# Fitting a minibinder to an HSP90-like ATPase domain

A tryptophan sits in a loop beside the strands of this target, offering a broad aromatic face at a site otherwise rich in charged and polar side chains. The target is a histidine kinase/HSP90-like ATPase domain-containing protein from Streptosporangiaceae, possibly just one domain of it. All structures and binding outcomes here were computed, and none was measured in an assay.

Target sequence: MAIQTRGGHVAPVLVAVRRTEDALAREVRDGMLGEALRDLLTGWSEHTGIAVELWALPRGRVPAQIAGSVLVVVSGALSNVARHSGARTVSVAVTAGPGKLRLTVGDDGRGFPGPARGRGLAAMEASFAAVGGRLTVRSVLGEGTTVSGAVPL

Starting minibinder, 89 residues: DENDHISYPEVKNIIKKLRKEKNPSIKELREFLKALRKLMRKFSKHPYNFSGGDEDIAAGIFDLLFDARDFLWEKIAELQARERRRRRR

Predicted structure:
Amino acid sequence: MAIQTRGGHVAPVLVAVRRTEDALAREVRDGMLGEALRDLLTGWSEHTGIAVELWALPRGRVPAQIAGSVLVVVSGALSNVARHSGARTVSVAVTAGPGKLRLTVGDDGRGFPGPARGRGLAAMEASFAAVGGRLTVRSVLGEGTTVSGAVPL
Amino acid sequence: DENDHISYPEVKNIIKKLRKEKNPSIKELREFLKALRKLMRKFSKHPYNFSGGDEDIAAGIFDLLFDARDFLWEKIAELQARERRRRRR
């Protein structure tokens, strides 16, 4: 059911996971970031056929505002993978260690040369900045693209 | 089984070797990435066997593994950029 597209494949991803931004925000406010991410990644993988290598998810509660920013970044990165990468696999890690949360979403797609631009990256960067965090996007021709970030806890 | 366990010192040694390479080729860096990916996959199956069940220690180990991967990717990007500049001359 692909009703419409404004950036290609974003809408089909949201439909496949049977979630709205509001429903995901409620799960995040309840402190269930790890569960929300697992559900999102599972549904996305089933819909797109792109494999997810899940390295780590936070096991405890994450402050709601930070969890919301993580979900924005992960969803944006998944949209970019589905629309642009040609990837077969996405690797995801979100860890909540002493003093910081760390996020990595990497794909094995085609990559691109030069500085990252467009693709919703400004919105993702702004979302992390709002919680005191930073994002870095690295892309390597032939190896793929990685979104990495950290937020103080 | 003990054959499936991966130790924190083994991960640190891989990182140290990668940082000591003076002029690795893109092909060698990709081979190191493949080896690192195998290690990460083994670790992710049983992360708490290496950390004794401590989430903070497990998170620290993941941080080191991802730092090593990011380092390898940055080196590959640097070499690709050098090749683009050479081709323009």

That tryptophan is the target's W55. At the start, binder M40 and S44 on helix 2 and F62 on helix 3 rested against it. Helix 2 also formed salt bridges with target E53 and E143, while acidic residues on helix 3 paired with target R102 and R138. Each design was built on the best design so far and compared with it.

## Design 1: E55T

After E55T, the predicted affinity was about the same. Binder E55, on helix 3, had leaned on the target's loop residue R59. Threonine kept that contact and added a hydrogen bond, but binder D67 lost its salt bridge with target R102. The changes may have offset each other, and the starting design stayed.

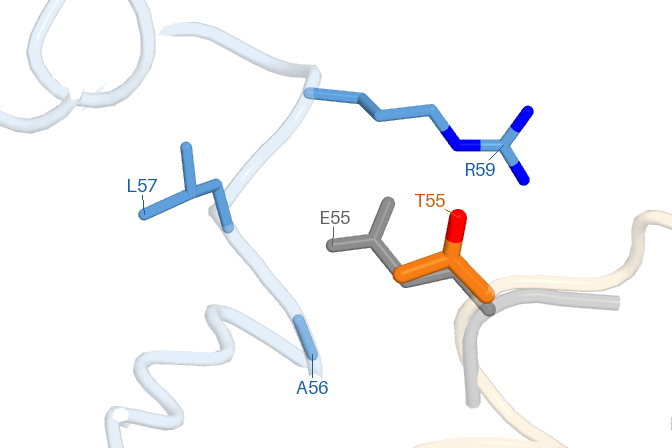
E55T near target A56, L57 and R59, with the old binder laid onto the new pose; in close-ups, the old side chain is gray, the new one orange and the target blue. Only one of the repeated predictions is pictured each time, with dashes for its possible hydrogen bonds; a bond that most other predictions lack is treated as absent in the text.

## Design 2: R41E+E55L

What R41E+E55L did to modelled binding was weaken it. Binder R41, on helix 2, had formed a salt bridge with target E53. A glutamate there could repel that acid, while leucine at binder position 55 cannot hydrogen-bond through its side chain. No reliable pose emerged to support either explanation, and the pair was dropped.

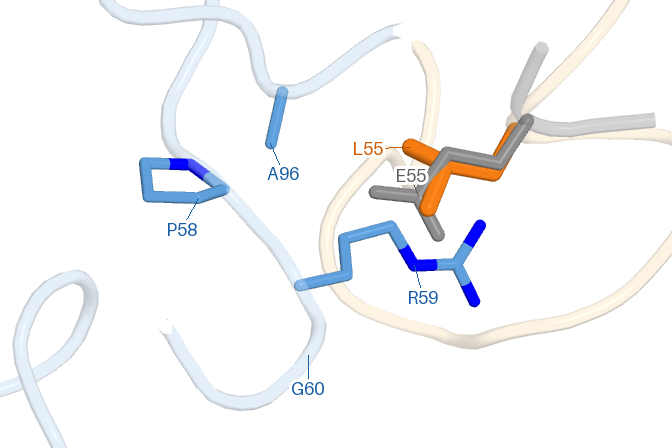
E55L laid onto the earlier pose, near target P58, R59, G60 and A96.

## Design 3: D63V

When the binder underwent D63V, its complex was predicted to form less readily. Binder D63, on helix 3, had paired with target R102. Valine has no charge to offer an arginine, a plausible reason for the decline, although the variant's pose was uncertain. The aspartate stayed.

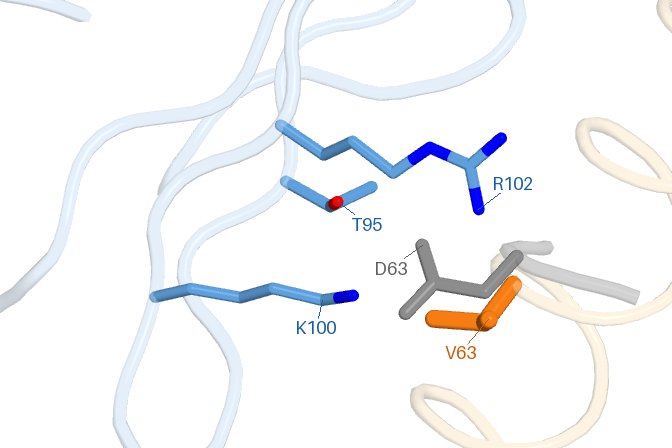
D63V laid onto the earlier pose, near target T95, K100 and R102.

## Design 4: R41P+Y48W

Of the starting design and the R41P+Y48W variant, neither was clearly the better predicted binder. Proline removed the charge facing target E53 and tends to disrupt helices. Tryptophan replaced a helix 2 tyrosine that had touched and hydrogen-bonded to target R59. Without a dependable pose, the tie went unexplained, and neither replacement was kept.

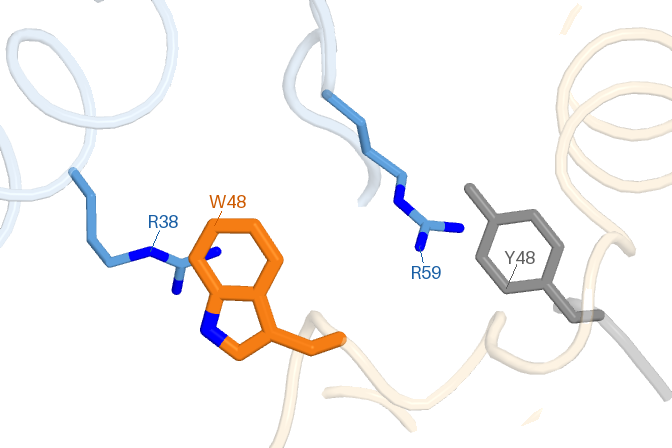
Y48W laid onto the earlier pose, near target R38 and R59.

## Design 5: R41K+E55Q

Incorporating R41K+E55Q did little to the computed affinity. Both replacements were conservative: lysine retained the positive charge that had paired with target E53, and glutamate's neutral counterpart took over the position beside target R59. The new contacts could not be placed with confidence, and the starting design remained the best so far.

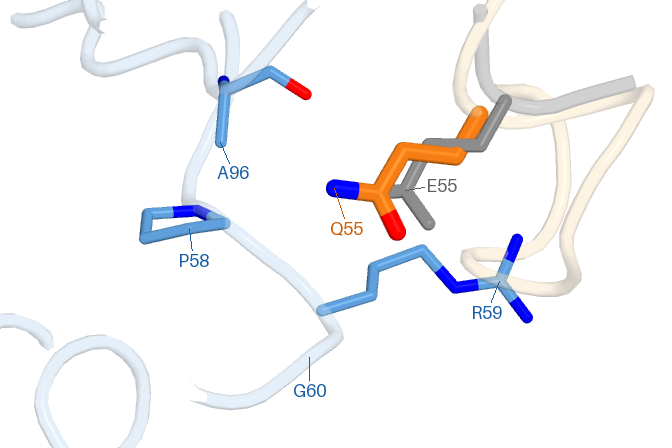
E55Q laid onto the earlier pose, near target P58, R59, G60 and A96.

## Design 6: E74D

After E74D, the predicted affinity was much higher. Binder E74, on helix 3, had formed a salt bridge with target R138. Aspartate, one carbon shorter, kept the bridge and also nestled against the arginine. Elsewhere, binder D63 gained a salt bridge with target K100, and binder R69 a hydrogen bond to target T104. The shorter acid may have let the helix sit more snugly on the strands. This became the best design so far.

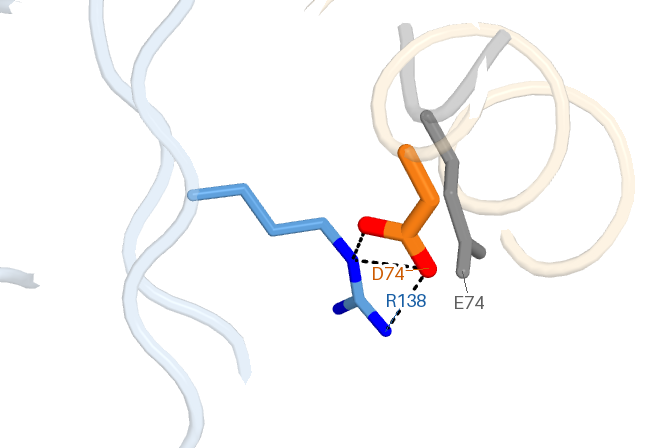
E74D beside target R138.

## Design 7: R84Q

What R84Q did to modelled binding was weaken it sharply. Binder R84, near the end of helix 3, had lain against target P113. Glutamine made no lasting contact, and binder Y48 no longer packed against target R59. Arginine's length probably mattered for reaching the proline's loop, and R84 was retained.

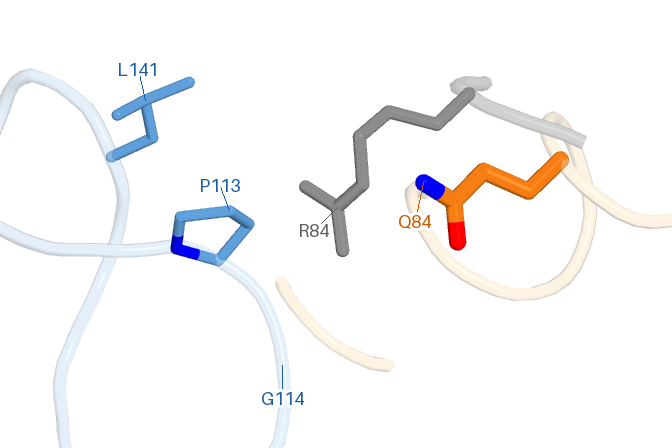
R84Q near target P113, G114 and L141.

## Design 8: A59G+F66K

With A59G+F66K, the complex was predicted to form less readily. On helix 3, binder A59 had only grazed the target, as did glycine. Binder F66 had rested on target W55, A93 and T104. Lysine kept the T104 contact and hydrogen-bonded to target S148, but brought its positive charge close to target R138.

The pose shifted, with binder F62 moving onto target A93 and T104, and binder Y48 losing its packing on target R59. Charge repulsion or a helix loosened by glycine could have been responsible. Both replacements were discarded.

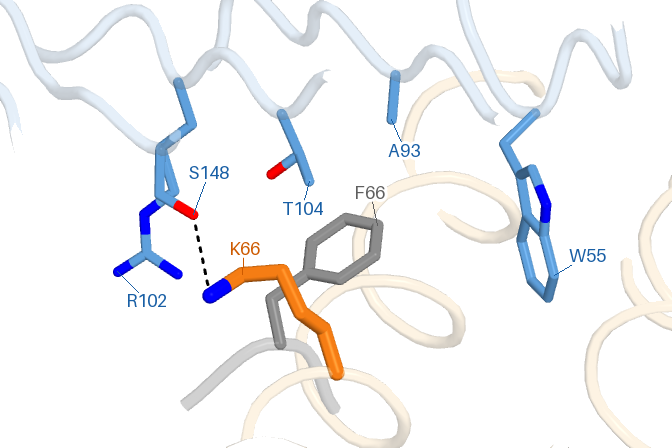
F66K among target W55, A93, R102, T104 and S148.

## Design 9: F66W+Q80M

Of the best design so far and the F66W+Q80M variant, the former was by far the better predicted binder. Tryptophan may have been too bulky for the patch that binder F66 covered. Further along helix 3, methionine could not reproduce the hydrogen bond from binder Q80 to the backbone of target L141. No trustworthy pose was available to separate these possibilities, and the pair was dropped.

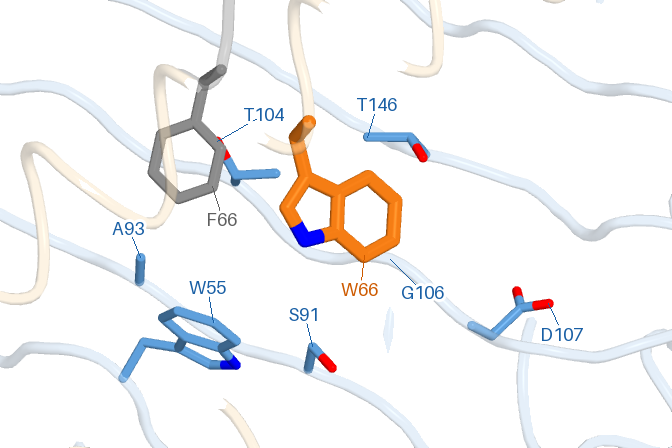
F66W near target W55, A93, T104 and T146.

## Design 10: L33I+S44A

Incorporating L33I+S44A greatly reduced the computed affinity. On helix 2, binder L33 had touched target E143, whereas isoleucine, which branches closer to the backbone, held no steady contact. Alanine at 44 still met target W55, as serine had. Binder E55 also lost its hydrogen bond to the backbone of target R59. The contacts cast more suspicion on L33I, but it was not tested alone. Neither replacement was kept.

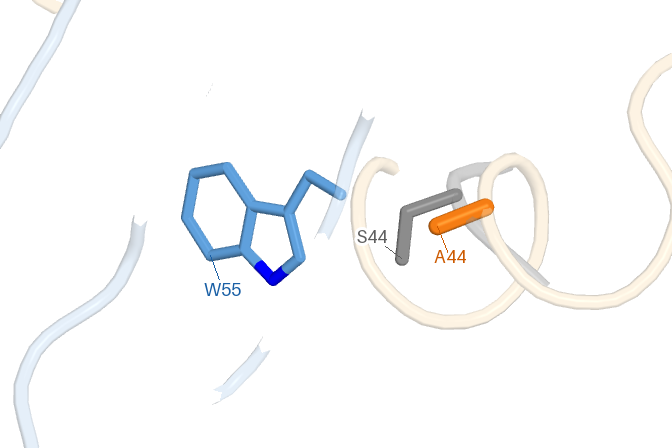
S44A beside target W55.

## Design 11: P47I+W73Y

After P47I+W73Y, the predicted affinity was higher. On helix 2, isoleucine brushed target W55 and A56, where proline had made no steady contact. On helix 3, binder W73 had spread over target R138, V140 and the stretch from E143 to T146. Tyrosine settled more compactly on R138, S139 and V140.

Binder R37 gained a hydrogen bond to the backbone of target E143, the backbone of binder F50 gained one to target R59, and binder F66 reached target R102. The smaller ring or the removal of proline may have improved the fit. Both replacements were carried forward.

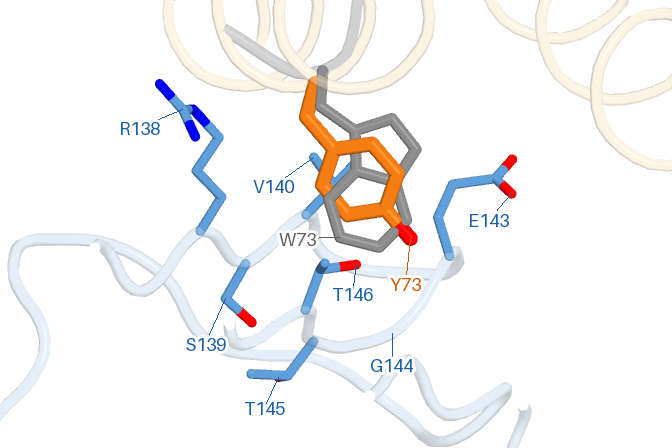
W73Y near target R138, S139, V140 and E143 through T146.

## Design 12: E21D+F66L

What E21D+F66L did to modelled binding was leave it much as it was. Binder position 21, in a loop, stayed clear of the target. Leucine at 66 kept the phenylalanine's contact with target T104 but lost A93 and R102, while binder F62 picked up A93. A smaller hydrophobic side chain seemed tolerable, perhaps because its neighbour compensated. The best design so far was unchanged.

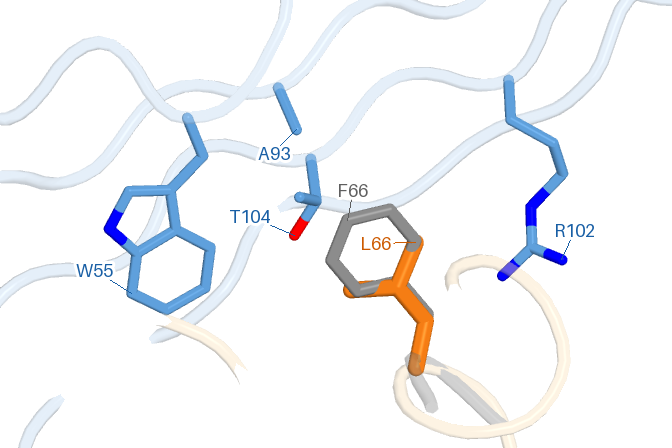
F66L among target W55, A93, R102 and T104.

## Design 13: V11A+S25P

When the binder underwent V11A+S25P, its complex was predicted to form about as readily. Neither position, in helix 1 and a loop respectively, held a contact with the target before or after. Binder R30 lost a hydrogen bond to the backbone of target L141 at little apparent cost. The pair was not adopted.

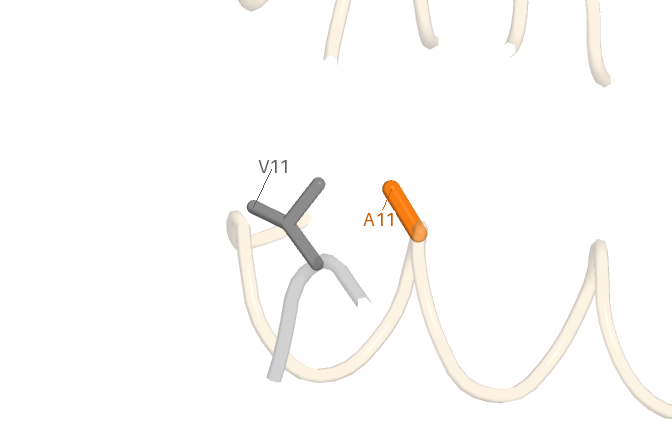
V11A, with the old binder laid onto the new pose and no target residue close enough to draw.

## Design 14: M40A+R69I

Of the best design so far and the M40A+R69I variant, the better predicted binder was the variant. Alanine at 40 still touched target W55, and binder R41 now lay against that ring too, possibly using room freed by methionine. On helix 3, binder R69 had hydrogen-bonded to target T104 and S148 and touched T146. Isoleucine gave all this up, while binder Y73 gained contact with T146.

The contacts did not fully explain the improvement, though removing a positive charge from a helix facing several arginines may have helped. Both replacements were kept.

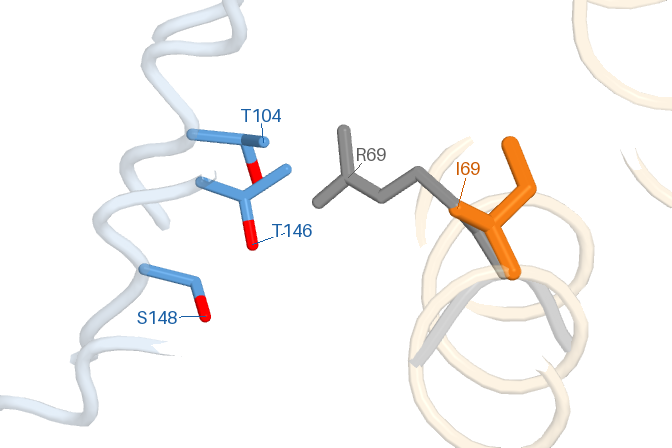
R69I near target T104, T146 and S148.

## Design 15: R37H+I76M

Incorporating R37H+I76M reduced the computed affinity. Binder R37, on helix 2, had held target E143 through a salt bridge and a backbone hydrogen bond. Histidine, shorter and mostly neutral, touched target W55 instead. On helix 3, methionine kept binder I76's contact with target V140 and added E143. Binder R30 also lost its hydrogen bond to the backbone of target G142. A looser hold on this part of the target was a plausible cause, and the pair was dropped.

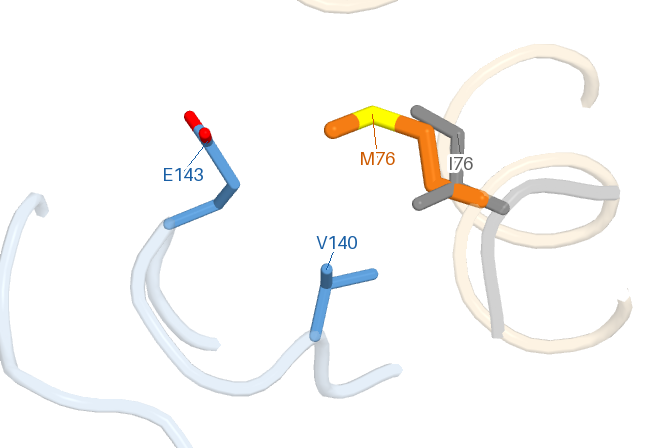
I76M near target V140 and E143.

## Design 16: R41H+Y73H

After R41H+Y73H, the predicted affinity was much lower. Histidine at binder position 41 touched target E53 but lost arginine's salt bridge and its contact with W55. Binder Y73 had covered target R138, S139, V140 and T146, whereas histidine reached only V140. Binder D63 also lost its bridge to target K100. Either replacement could have contributed, and neither was kept.

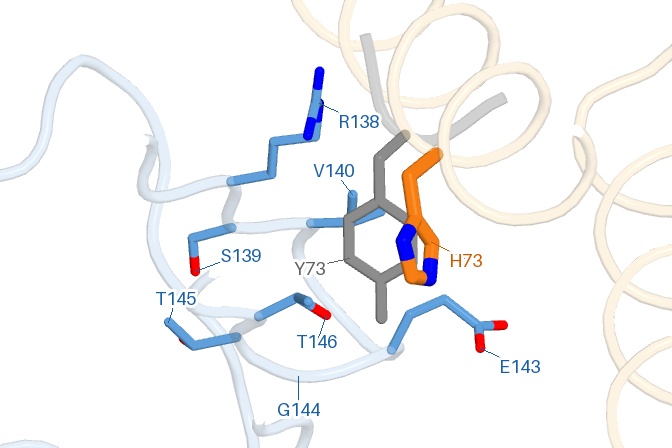
Y73H, from the paired replacement, near target R138, S139, V140 and T146.

## Design 17: Y73H

What Y73H alone did to modelled binding was weaken it greatly. The histidine again touched only target V140, and binder R30's hydrogen bond moved from the backbone of target G142 to that of L141. This replacement was therefore enough for a large loss without R41H. The small, polar ring probably covered too little of a surface that tryptophan and tyrosine had both spanned. Y73 stayed.

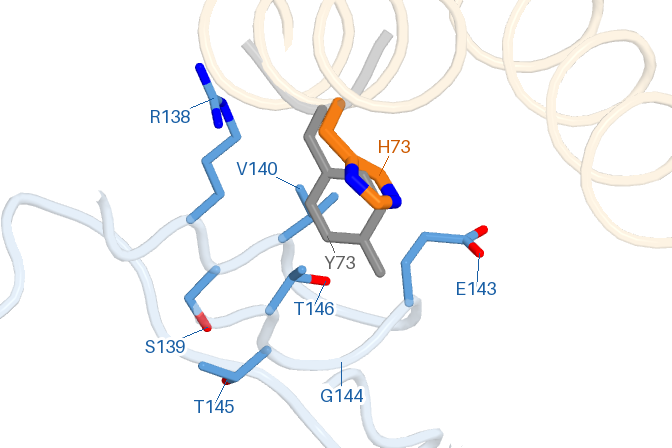
Y73H on its own, near target R138, S139, V140 and T146.

## What this target wants from a binder

The best design overall was design 14, carrying M40A+P47I+R69I+W73Y+E74D. It was predicted to bind far better than the starting design, with a confidently modelled interface.

Final sequence: DENDHISYPEVKNIIKKLRKEKNPSIKELREFLKALRKLARKFSKHIYNFSGGDEDIAAGIFDLLFDAIDFLYDKIAELQARERRRRRR

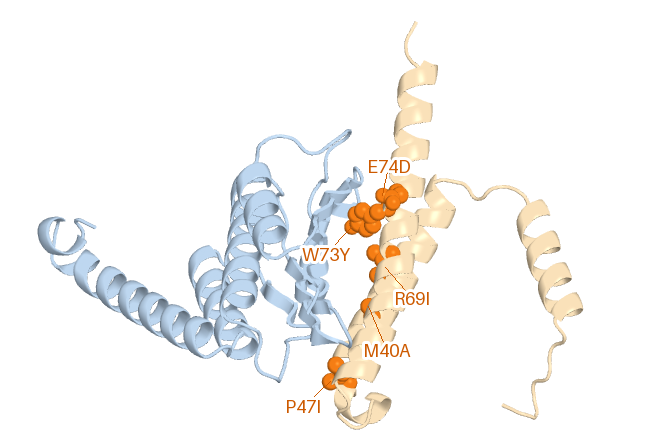
The final complex, with the target in pale blue, the binder in pale orange and the side chains that differ from the start as orange spheres.

The predictions favored an acidic face on helix 3, with binder D63, D67, D70 and D74 meeting target K100, R102 and R138. Single replacements gave the clearest evidence: aspartate over glutamate at binder position 74, aspartate over valine at 63, tyrosine over histidine at 73, and arginine over glutamine at 84 beside target P113.

Around target W55, the favored binder placed small side chains at 40 and 44 and phenylalanines at 62 and 66, though leucine appeared acceptable at 66. Binder R30, L33 and R37 held target E143, R41 paired with E53, Y48 met R59, and I76 and Q80 engaged V140 and L141.

The predictions argued most directly against removing the acid at binder position 63, shrinking the ring at 73 to histidine, or swapping R84 for glutamine. With less certainty, since they were only tried in pairs, they also disfavored lysine or tryptophan at 66, isoleucine at 33, histidine at 37 and an acid at 41.